# An antibody interface with a plasmid stabilization system protein

The site on this plasmid stabilization system protein posed a mixed chemical problem. Hydrophobic side chains from its helices and a strand lay among lysines, an arginine and a glutamate, so an antibody Fv had to cover a nonpolar patch while accommodating the charges around it.

Target sequence: MTNLILSSSFKRSFKALIKRKPDFKQKIESKLRLLADDPYNPILRTHKLKGKLSGAWACTVEYDCRIVFCFEQNQETLEEEINLIDIGTHDEVY

Starting Fv: VH: QITLKESGPTLVKPTQTLTLTCSFSGFSLSTPNVGVGWIRQPPGKALEWLALITSDDKKDHTTSLKTRLTISKDTSKNQVVLTMTNMDPVDTATYYCARSYLPPGPRDYAFDIWGQGTTVTVSS VL: ELVLTQPPSVSAAPGQKVTISCSGSSSEMGVLDVSWYQQLPGTAPKLLIYDDDKRASGIPDRFSGSKSGTSATLGITGLQTGDEADYYCGTKDFIRFIWVFGGGTELTVL

Modelled complex:
């Protein structure tokens, strides 16, 4: 499994989203498990972002909800990690 | 009424494999977002989570014991089974099974109903 | 890996208020939900608080929970001798897919 790293921006957006949509918590956790197992799992619909978010990726939680992340390398272990940047609706993250 | 009960041997010898069964009633592992976990407590010490199995067959194990633990379920029998290999005297503890789910309100991560526990002694 | 640290013991007189802290070793605690468990002598644990601050069914409102930053707190008011027990905090680390419990706190009612 690939290690997931939580950014400060992701933590804030996650708390806000769960407060508005508490039913999403288990859906988000299920998608985070898939992301850690295989970021290219077809269910996630992972894709590369452009423009101001160039270098980041997104995957789908449900309908309009996206997780924004980057692939990074741990400098000590050299293992690939996934840095979770943001989460929210299309308008909120793009 | 929701109940869980642990069963299995109360005495095992070092190096033997422990198998514990959690039999439960009042809920089913066919229900989404429900799980059954195992937690142990050595005499006079803190709770230590061991493993969890969910209705969608996701299995999680505590990192330090992952190679020694196996968890499985039989949904038709309302049972969850924990197997722990290579038992050692330090594994002497009370072993609990507990349900992971809280019916009212939003999804929560808590052990809401616990079995009474079964004490397992590992000794020559 | 996340560690939850609790004071080993606390005490207070009947009728008084006590708080029990649960400190997380990392900032991830801020997005994790904390639950609290009571273990009376010789019994299985019982859920008191879930989702940081919500009482489980049948738990009186003199039990309360809160979380700020990396620290969670269980509050007990109107202490009774029957509250003498061990108290544990716990959380599911949904990033590493493991459960973690605190070391426990022994409450003595004097």
């Amino acid at each position: 499994m690939t290690n997931l790293i939580l950014s400060s921006s992701f933590k804030r957006s996650f708390k806000a989203l769960i407060k508005r949509k508490p039913d999403f918590k288990q859906k988000i956790e299920s998608k985070l498990r898939l992301l850690a197992d295989d970021p290219y799992n077809p269910i996630l619909r992972t894709h590369k972002l452009k423009g101001k978010l160039s270098g980041a990726w997104a995957c789908t939680v449900e309908y309009d909800c996206r997780i924004v992340f980057c692939f990074e390398q741990n400098q000590e272990t050299l293992e690939e990690e996934i840095n979770l940047i943001d989460i929210g609706t299309h308008d909120e993250v793009y | 009424q929701i109940t869980l009960k642990e069963s299995g041997p109360t005495l095992v010898k070092p190096t033997q494999t422990l198998t514990l069964t959690c039999s439960f009633s009042g809920f089913s592992l066919s229900t989404p977002n429900v799980g059954v976990g195992w937690i142990r407590q050595p005499p006079g010490k803190a709770l230590e989570w061991l493993a969890l199995i969910t209705s969608d067959d996701k299995k999680d194990h505590t990192t330090s014991l992952k190679t020694r633990l196996t968890i499985s379920k039989d949904t038709s029998k309302n049972q969850v089974v924990l197997t722990m290999t290579n038992m050692d005297p330090v594994d002497t503890a009370t072993y609990y099974c507990a349900r992971s789910y809280l019916p009212p309100g939003p999804r929560d991560y808590a052990f809401d109903i616990w079995g009474q526990g079964t004490t397992v002694t590992v000794s020559s | 890996e996340l560690v939850l640290t609790q004071p080993p013991s606390v005490s207070a007189a009947p009728g008084q208020k006590v708080t029990i802290s649960c400190s997380g070793s990392s900032s991830e605690m801020g997005v994790l939900d904390v639950s609290w468990y009571q273990q009376l002598p010789g019994t299985a644990p019982k859920l008191l608080i879930y989702d940081d601050d919500k009482r489980a069914s049948g738990i009186p409102d003199r039990f309360s929970g809160s979380k700020s930053g990396t620290s969670a707190t269980l509050g007990i008011t109107g202490l009774q001798t029957g509250d003498e027990a061990d108290y544990y905090c716990g959380t599911k680390d949904f990033i590493r897919f493991i459960w973690v419990f605190g070391g426990g706190t022994e409450l003595t009612v004097l």

All structures, and every gain, loss or neutral result, were estimated computationally rather than measured. H: and L: mark the antibody's heavy and light chains, each numbered sequentially, while unprefixed residue numbers belong to the target. Each variant was compared with the reference, the best design up to that point.

## The third loops of both chains

The first variant combined H:arginine 107 to histidine with L:phenylalanine 97 to serine and gave a predicted loss. H:Arg107 had hydrogen-bonded to the Pro22 backbone and rested against Lys25 and Gln26, while L:Phe97 had covered Met1, Arg33 and Ala36. The smaller replacements may have fallen short of these partners, but the variant could not be placed reliably, and neither mutation could be blamed alone.

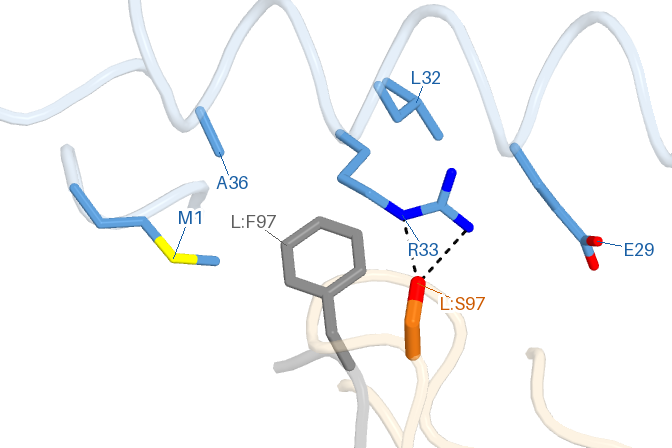
L:phenylalanine 97 to serine near Met1, Arg33 and Ala36, with the old side chain gray, the new one orange and target residues blue. These views use one predicted model apiece and draw its polar contacts as dashes; a bond that most other predictions lack is treated as absent in the text.

A predicted loss also followed L:phenylalanine 94 to tyrosine with L:phenylalanine 97 to aspartate. L:Phe94 had lain against Phe14, Glu29 and Leu32. No dependable structure emerged, though a hydroxyl or a carboxylate could be costly to bury on this largely nonpolar surface.

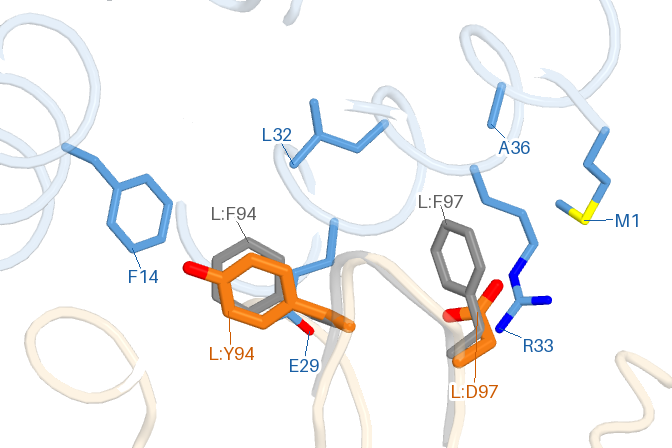
L:phenylalanine 94 to tyrosine and L:phenylalanine 97 to aspartate, overlaid on the earlier design's pose, near Met1, Phe14, Leu32 and Arg33.

## The light chain around Leu6 and Lys11

L:glutamate 28 to glutamine produced a predicted loss. The glutamate, in CDR-L1, had only grazed Leu6 and Lys11. The new contacts were uncertain, but because the mutation removed charge while preserving size, attraction to Lys11 may have mattered even at a distance.

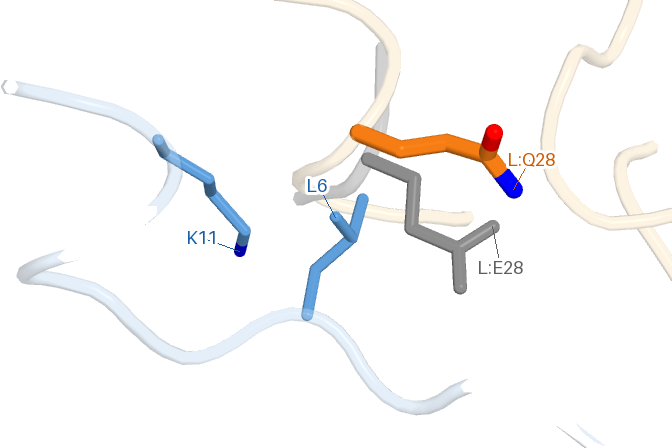
L:glutamate 28 to glutamine beside Leu6 and Lys11.

Changing L:valine 31 to threonine led to a predicted loss. The valine had nestled against Lys11, Phe14 and Lys15. Threonine exchanges a methyl for a hydroxyl, plausibly a poor match for an aromatic ring and lysine methylenes, although its position was unresolved.

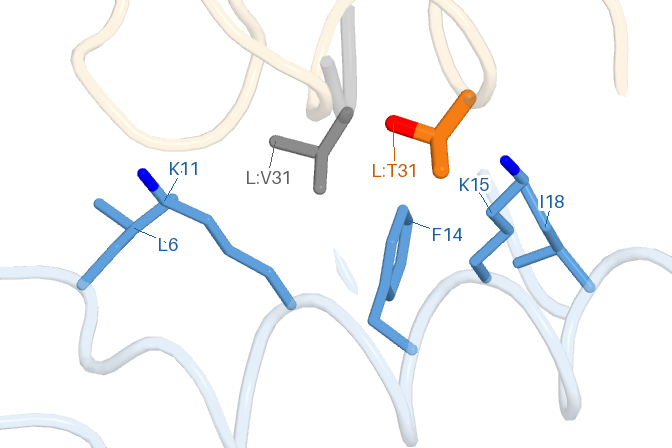
L:valine 31 to threonine among Lys11, Phe14 and Lys15.

For L:isoleucine 95 to methionine, the result was a predicted loss. Isoleucine had met the strand residues Leu4 and Leu6, whereas the variant had no trustworthy pose. Since methionine is also nonpolar, the compact branched shape may have been important.

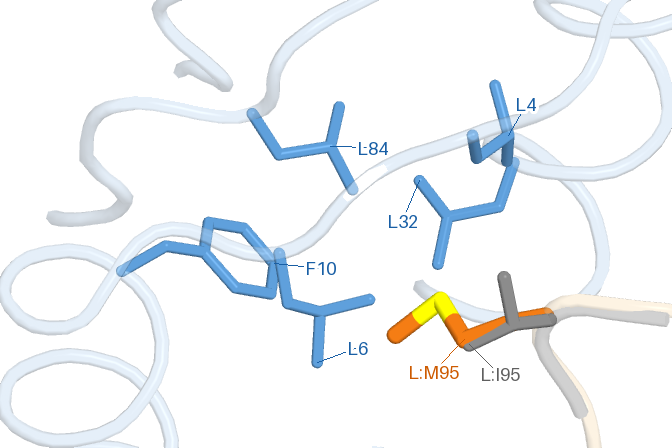
L:isoleucine 95 to methionine near Leu4, Leu6 and Leu32.

## The helix from Pro22 to Arg33 and the strand

H:lysine 58 to aspartate brought a predicted loss. This CDR-H2 lysine had leaned on Arg33, so an acid might have seemed the natural partner. Aspartate was perhaps too short to preserve the packing, but no reliable model was available to check this.

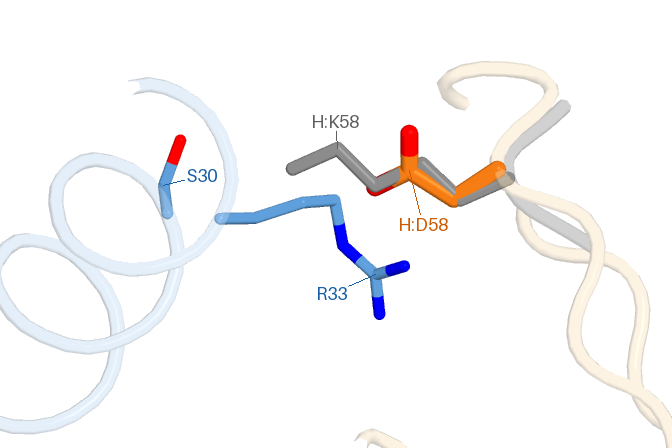
H:lysine 58 to aspartate beside Ser30 and Arg33.

H:tyrosine 109 to phenylalanine left the prediction essentially unchanged and was not retained. The ring stayed against Glu29 but gave up its hydrogen bond to that residue and its contact with Lys25, while H:Asp108 came near the like charge of Glu29. The hydroxyl therefore appeared dispensable.

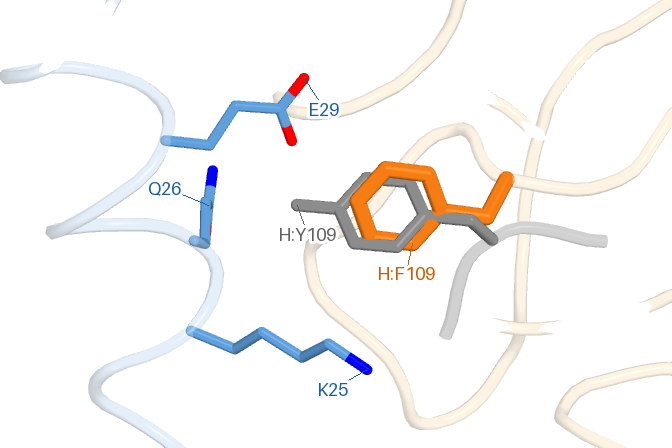
H:tyrosine 109 to phenylalanine near Lys25, Gln26 and Glu29.

With L:isoleucine 95 to glutamine came a predicted loss. The resulting geometry was unclear, but an amide would be a poor partner for Leu4 and Leu6. Like methionine, glutamine also lacks isoleucine's branch near the backbone.

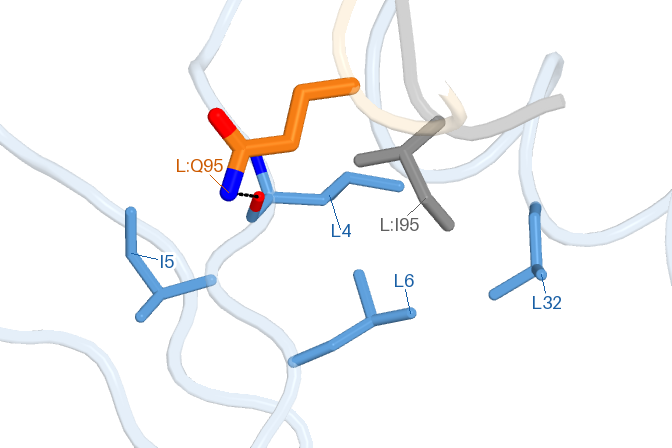
L:isoleucine 95 to glutamine near Leu4, Ile5 and Leu6.

H:arginine 107 to glutamine registered a predicted loss. Although the complex could not be modelled with confidence, the shorter, neutral side chain probably could not both reach the Pro22 backbone and lie along Lys25 and Gln26.

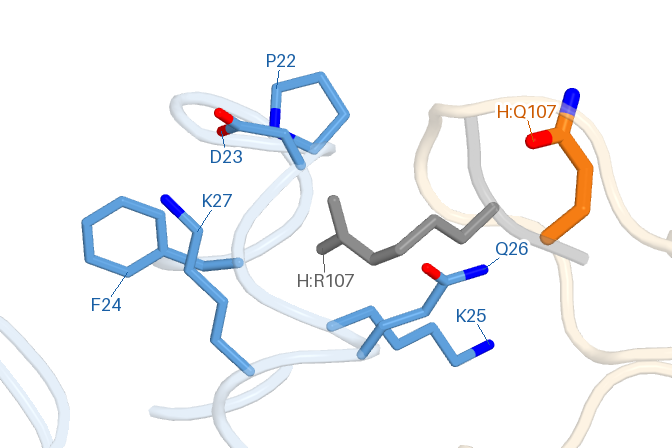
H:arginine 107 to glutamine near Pro22, Lys25 and Gln26.

H:lysine 58 to histidine yielded a predicted gain and became the reference. Histidine kept the packing against Arg33, and elsewhere H:Pro106 met Asp23. A mostly neutral ring may have eased repulsion from the arginine while offering more contact surface than aspartate.

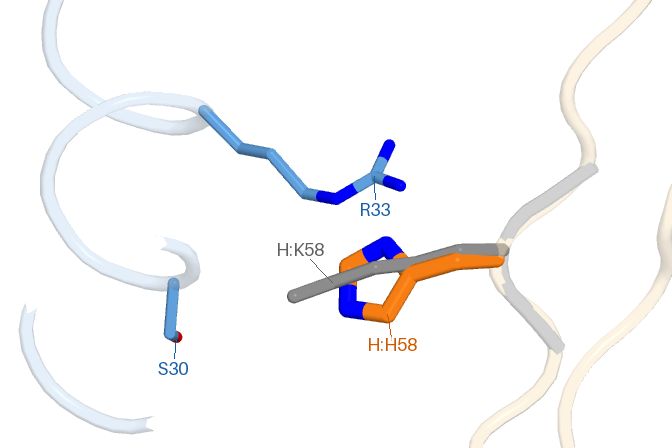
H:lysine 58 to histidine beside Ser30 and Arg33.

## The charged rim

Shortening L:glutamate 28 to aspartate gave a predicted gain and was carried forward. Glutamate had contacted Leu6 in the reference; aspartate kept that contact and added a salt bridge to Lys11. This apparently outweighed the lost packing of H:Pro106 on Asp23 and H:Tyr109 on Lys25. Together with the glutamine result, it suggested that both the charge and its placement counted.

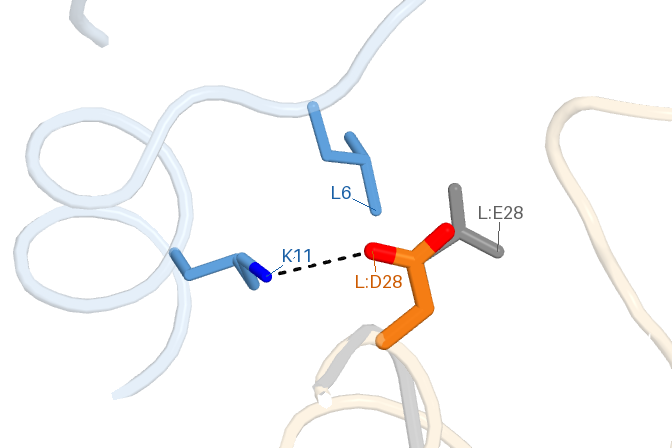
L:glutamate 28 to aspartate beside Leu6 and Lys11.

Pairing H:arginine 107 to glycine with L:serine 27 to asparagine caused a predicted loss. The arginine had rested on Gln26 in this reference, whereas glycine made no persistent contact. Asparagine only brushed Lys11, to which serine had hydrogen-bonded. Either change could have been responsible, and a new salt bridge between L:Lys92 and Glu29 did not compensate.

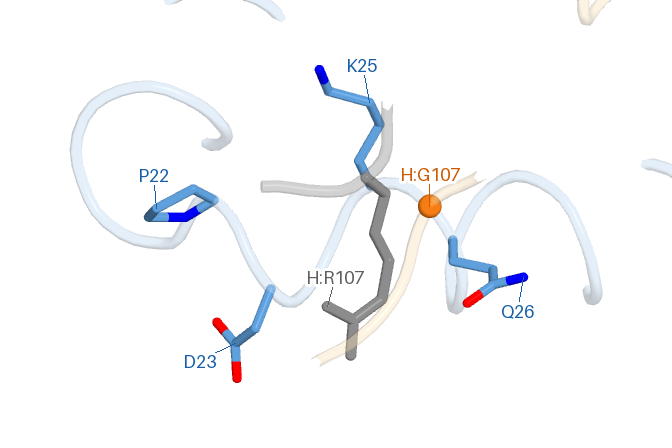
H:arginine 107 to glycine near Pro22, Lys25 and Gln26.

A predicted loss accompanied H:aspartate 60 to asparagine. The salt bridge with Arg33 became a hydrogen bond. As the two side chains are nearly identical in size, the missing charge was the likely cause.

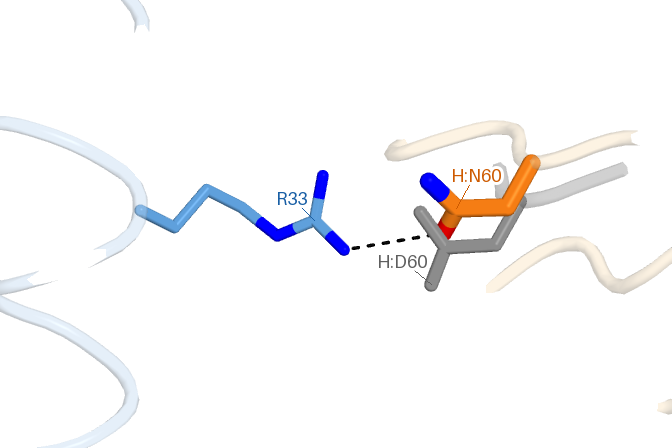
H:aspartate 60 to asparagine beside Arg33.

H:histidine 58 to leucine with H:aspartate 108 to lysine was predicted to be roughly neutral, and the reference stood. Leucine scarcely reached Arg33, and the lysine found no lasting partner where aspartate had formed a salt bridge with Lys25. The contacts did not explain why these changes were tolerated.

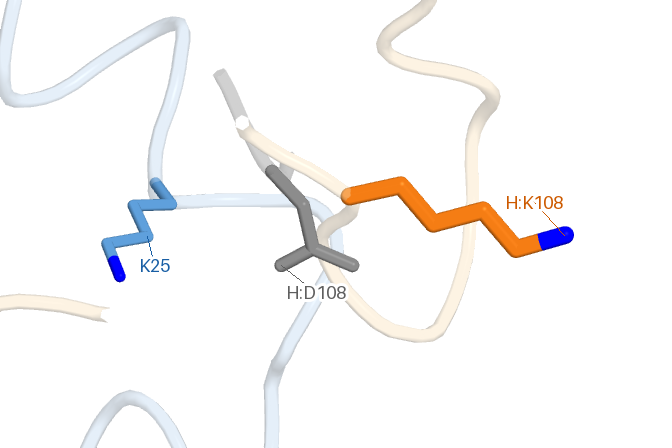
H:aspartate 108 to lysine beside Lys25.

## The surface around Phe14 and Lys15

H:proline 106 to alanine together with L:glycine 30 to glutamate produced a large predicted gain, and both entered the reference. Alanine, like proline, only skimmed Pro22. Glutamate formed a salt bridge with Lys15, which glycine had hardly reached. Meanwhile, H:Arg107 gained packing against Ile18 and Pro22 and a backbone hydrogen bond with Gln26. The new ion pair offered one explanation and a more flexible CDR-H3 another, but no variant separated them.

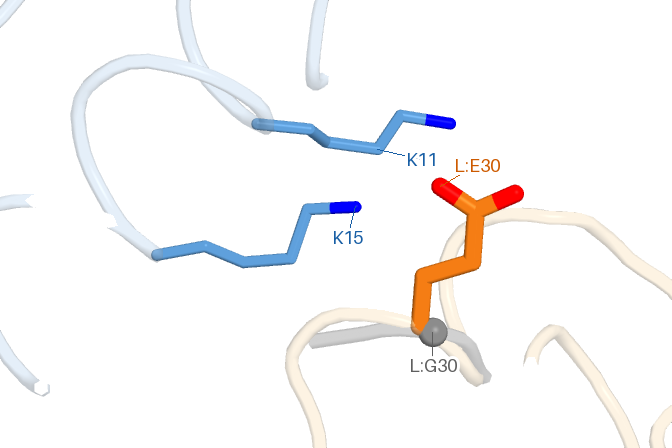
L:glycine 30 to glutamate near Lys11 and Lys15.

L:phenylalanine 94 to methionine made little predicted difference and was not kept. Methionine preserved the contacts with Phe14 and Glu29 and exchanged those with Lys25 and Leu32 for Leu6. Nonpolar bulk thus seemed sufficient without an aromatic ring.

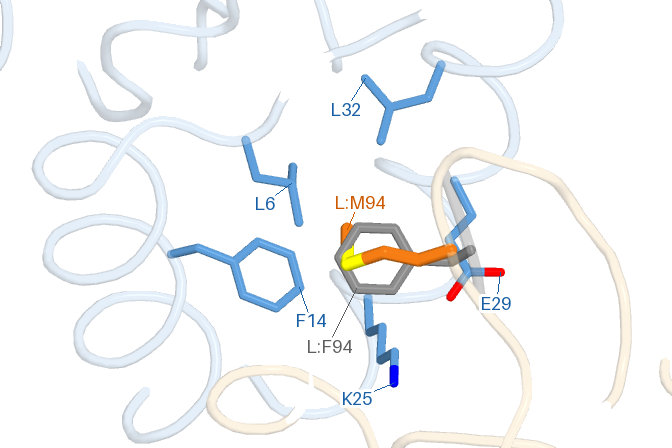
L:phenylalanine 94 to methionine among Leu6, Phe14, Lys25, Glu29 and Leu32.

## The interface as a whole

The best design carried H:lysine 58 to histidine, H:proline 106 to alanine, L:glutamate 28 to aspartate and L:glycine 30 to glutamate, for a large predicted gain over the start.

Final Fv: VH: QITLKESGPTLVKPTQTLTLTCSFSGFSLSTPNVGVGWIRQPPGKALEWLALITSDDHKDHTTSLKTRLTISKDTSKNQVVLTMTNMDPVDTATYYCARSYLPPGARDYAFDIWGQGTTVTVSS VL: ELVLTQPPSVSAAPGQKVTISCSGSSSDMEVLDVSWYQQLPGTAPKLLIYDDDKRASGIPDRFSGSKSGTSATLGITGLQTGDEADYYCGTKDFIRFIWVFGGGTELTVL

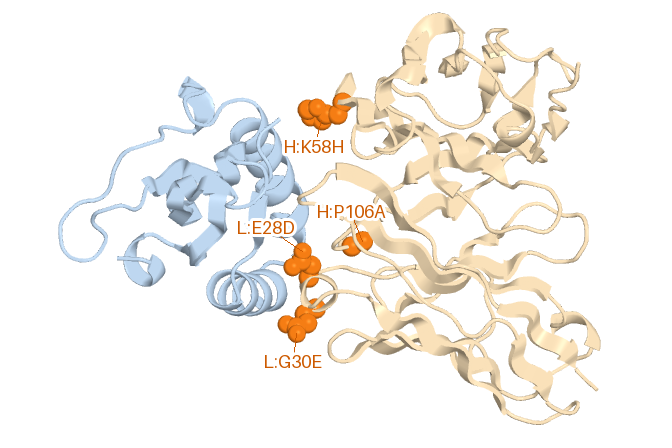
The final complex, with the target pale blue, the antibody pale orange and side chains that differ from the start as orange spheres.

The predictions favored a nonpolar light-chain center, with L:Val31 against Phe14, branched L:Ile95 on Leu4 and Leu6, and phenylalanine or methionine at L:94. L:Phe97 covered Met1, Leu32 and Arg33, although it was only ever replaced alongside another mutation. Around this center, they favored acids facing the target's bases: L:Asp28 at Lys11, H:Asp60 at Arg33 and, on the evidence of a paired mutation, L:Glu30 at Lys15. In the heavy chain they also preferred a long arginine at H:107 near Pro22 and Gln26, and a largely uncharged residue such as histidine at H:58.

The changes to avoid, by the same predictions, were polar groups at L:31 or L:95, flexible methionine at L:95, neutral amides at L:28 or H:60, aspartate at H:58 and a shorter side chain at H:107.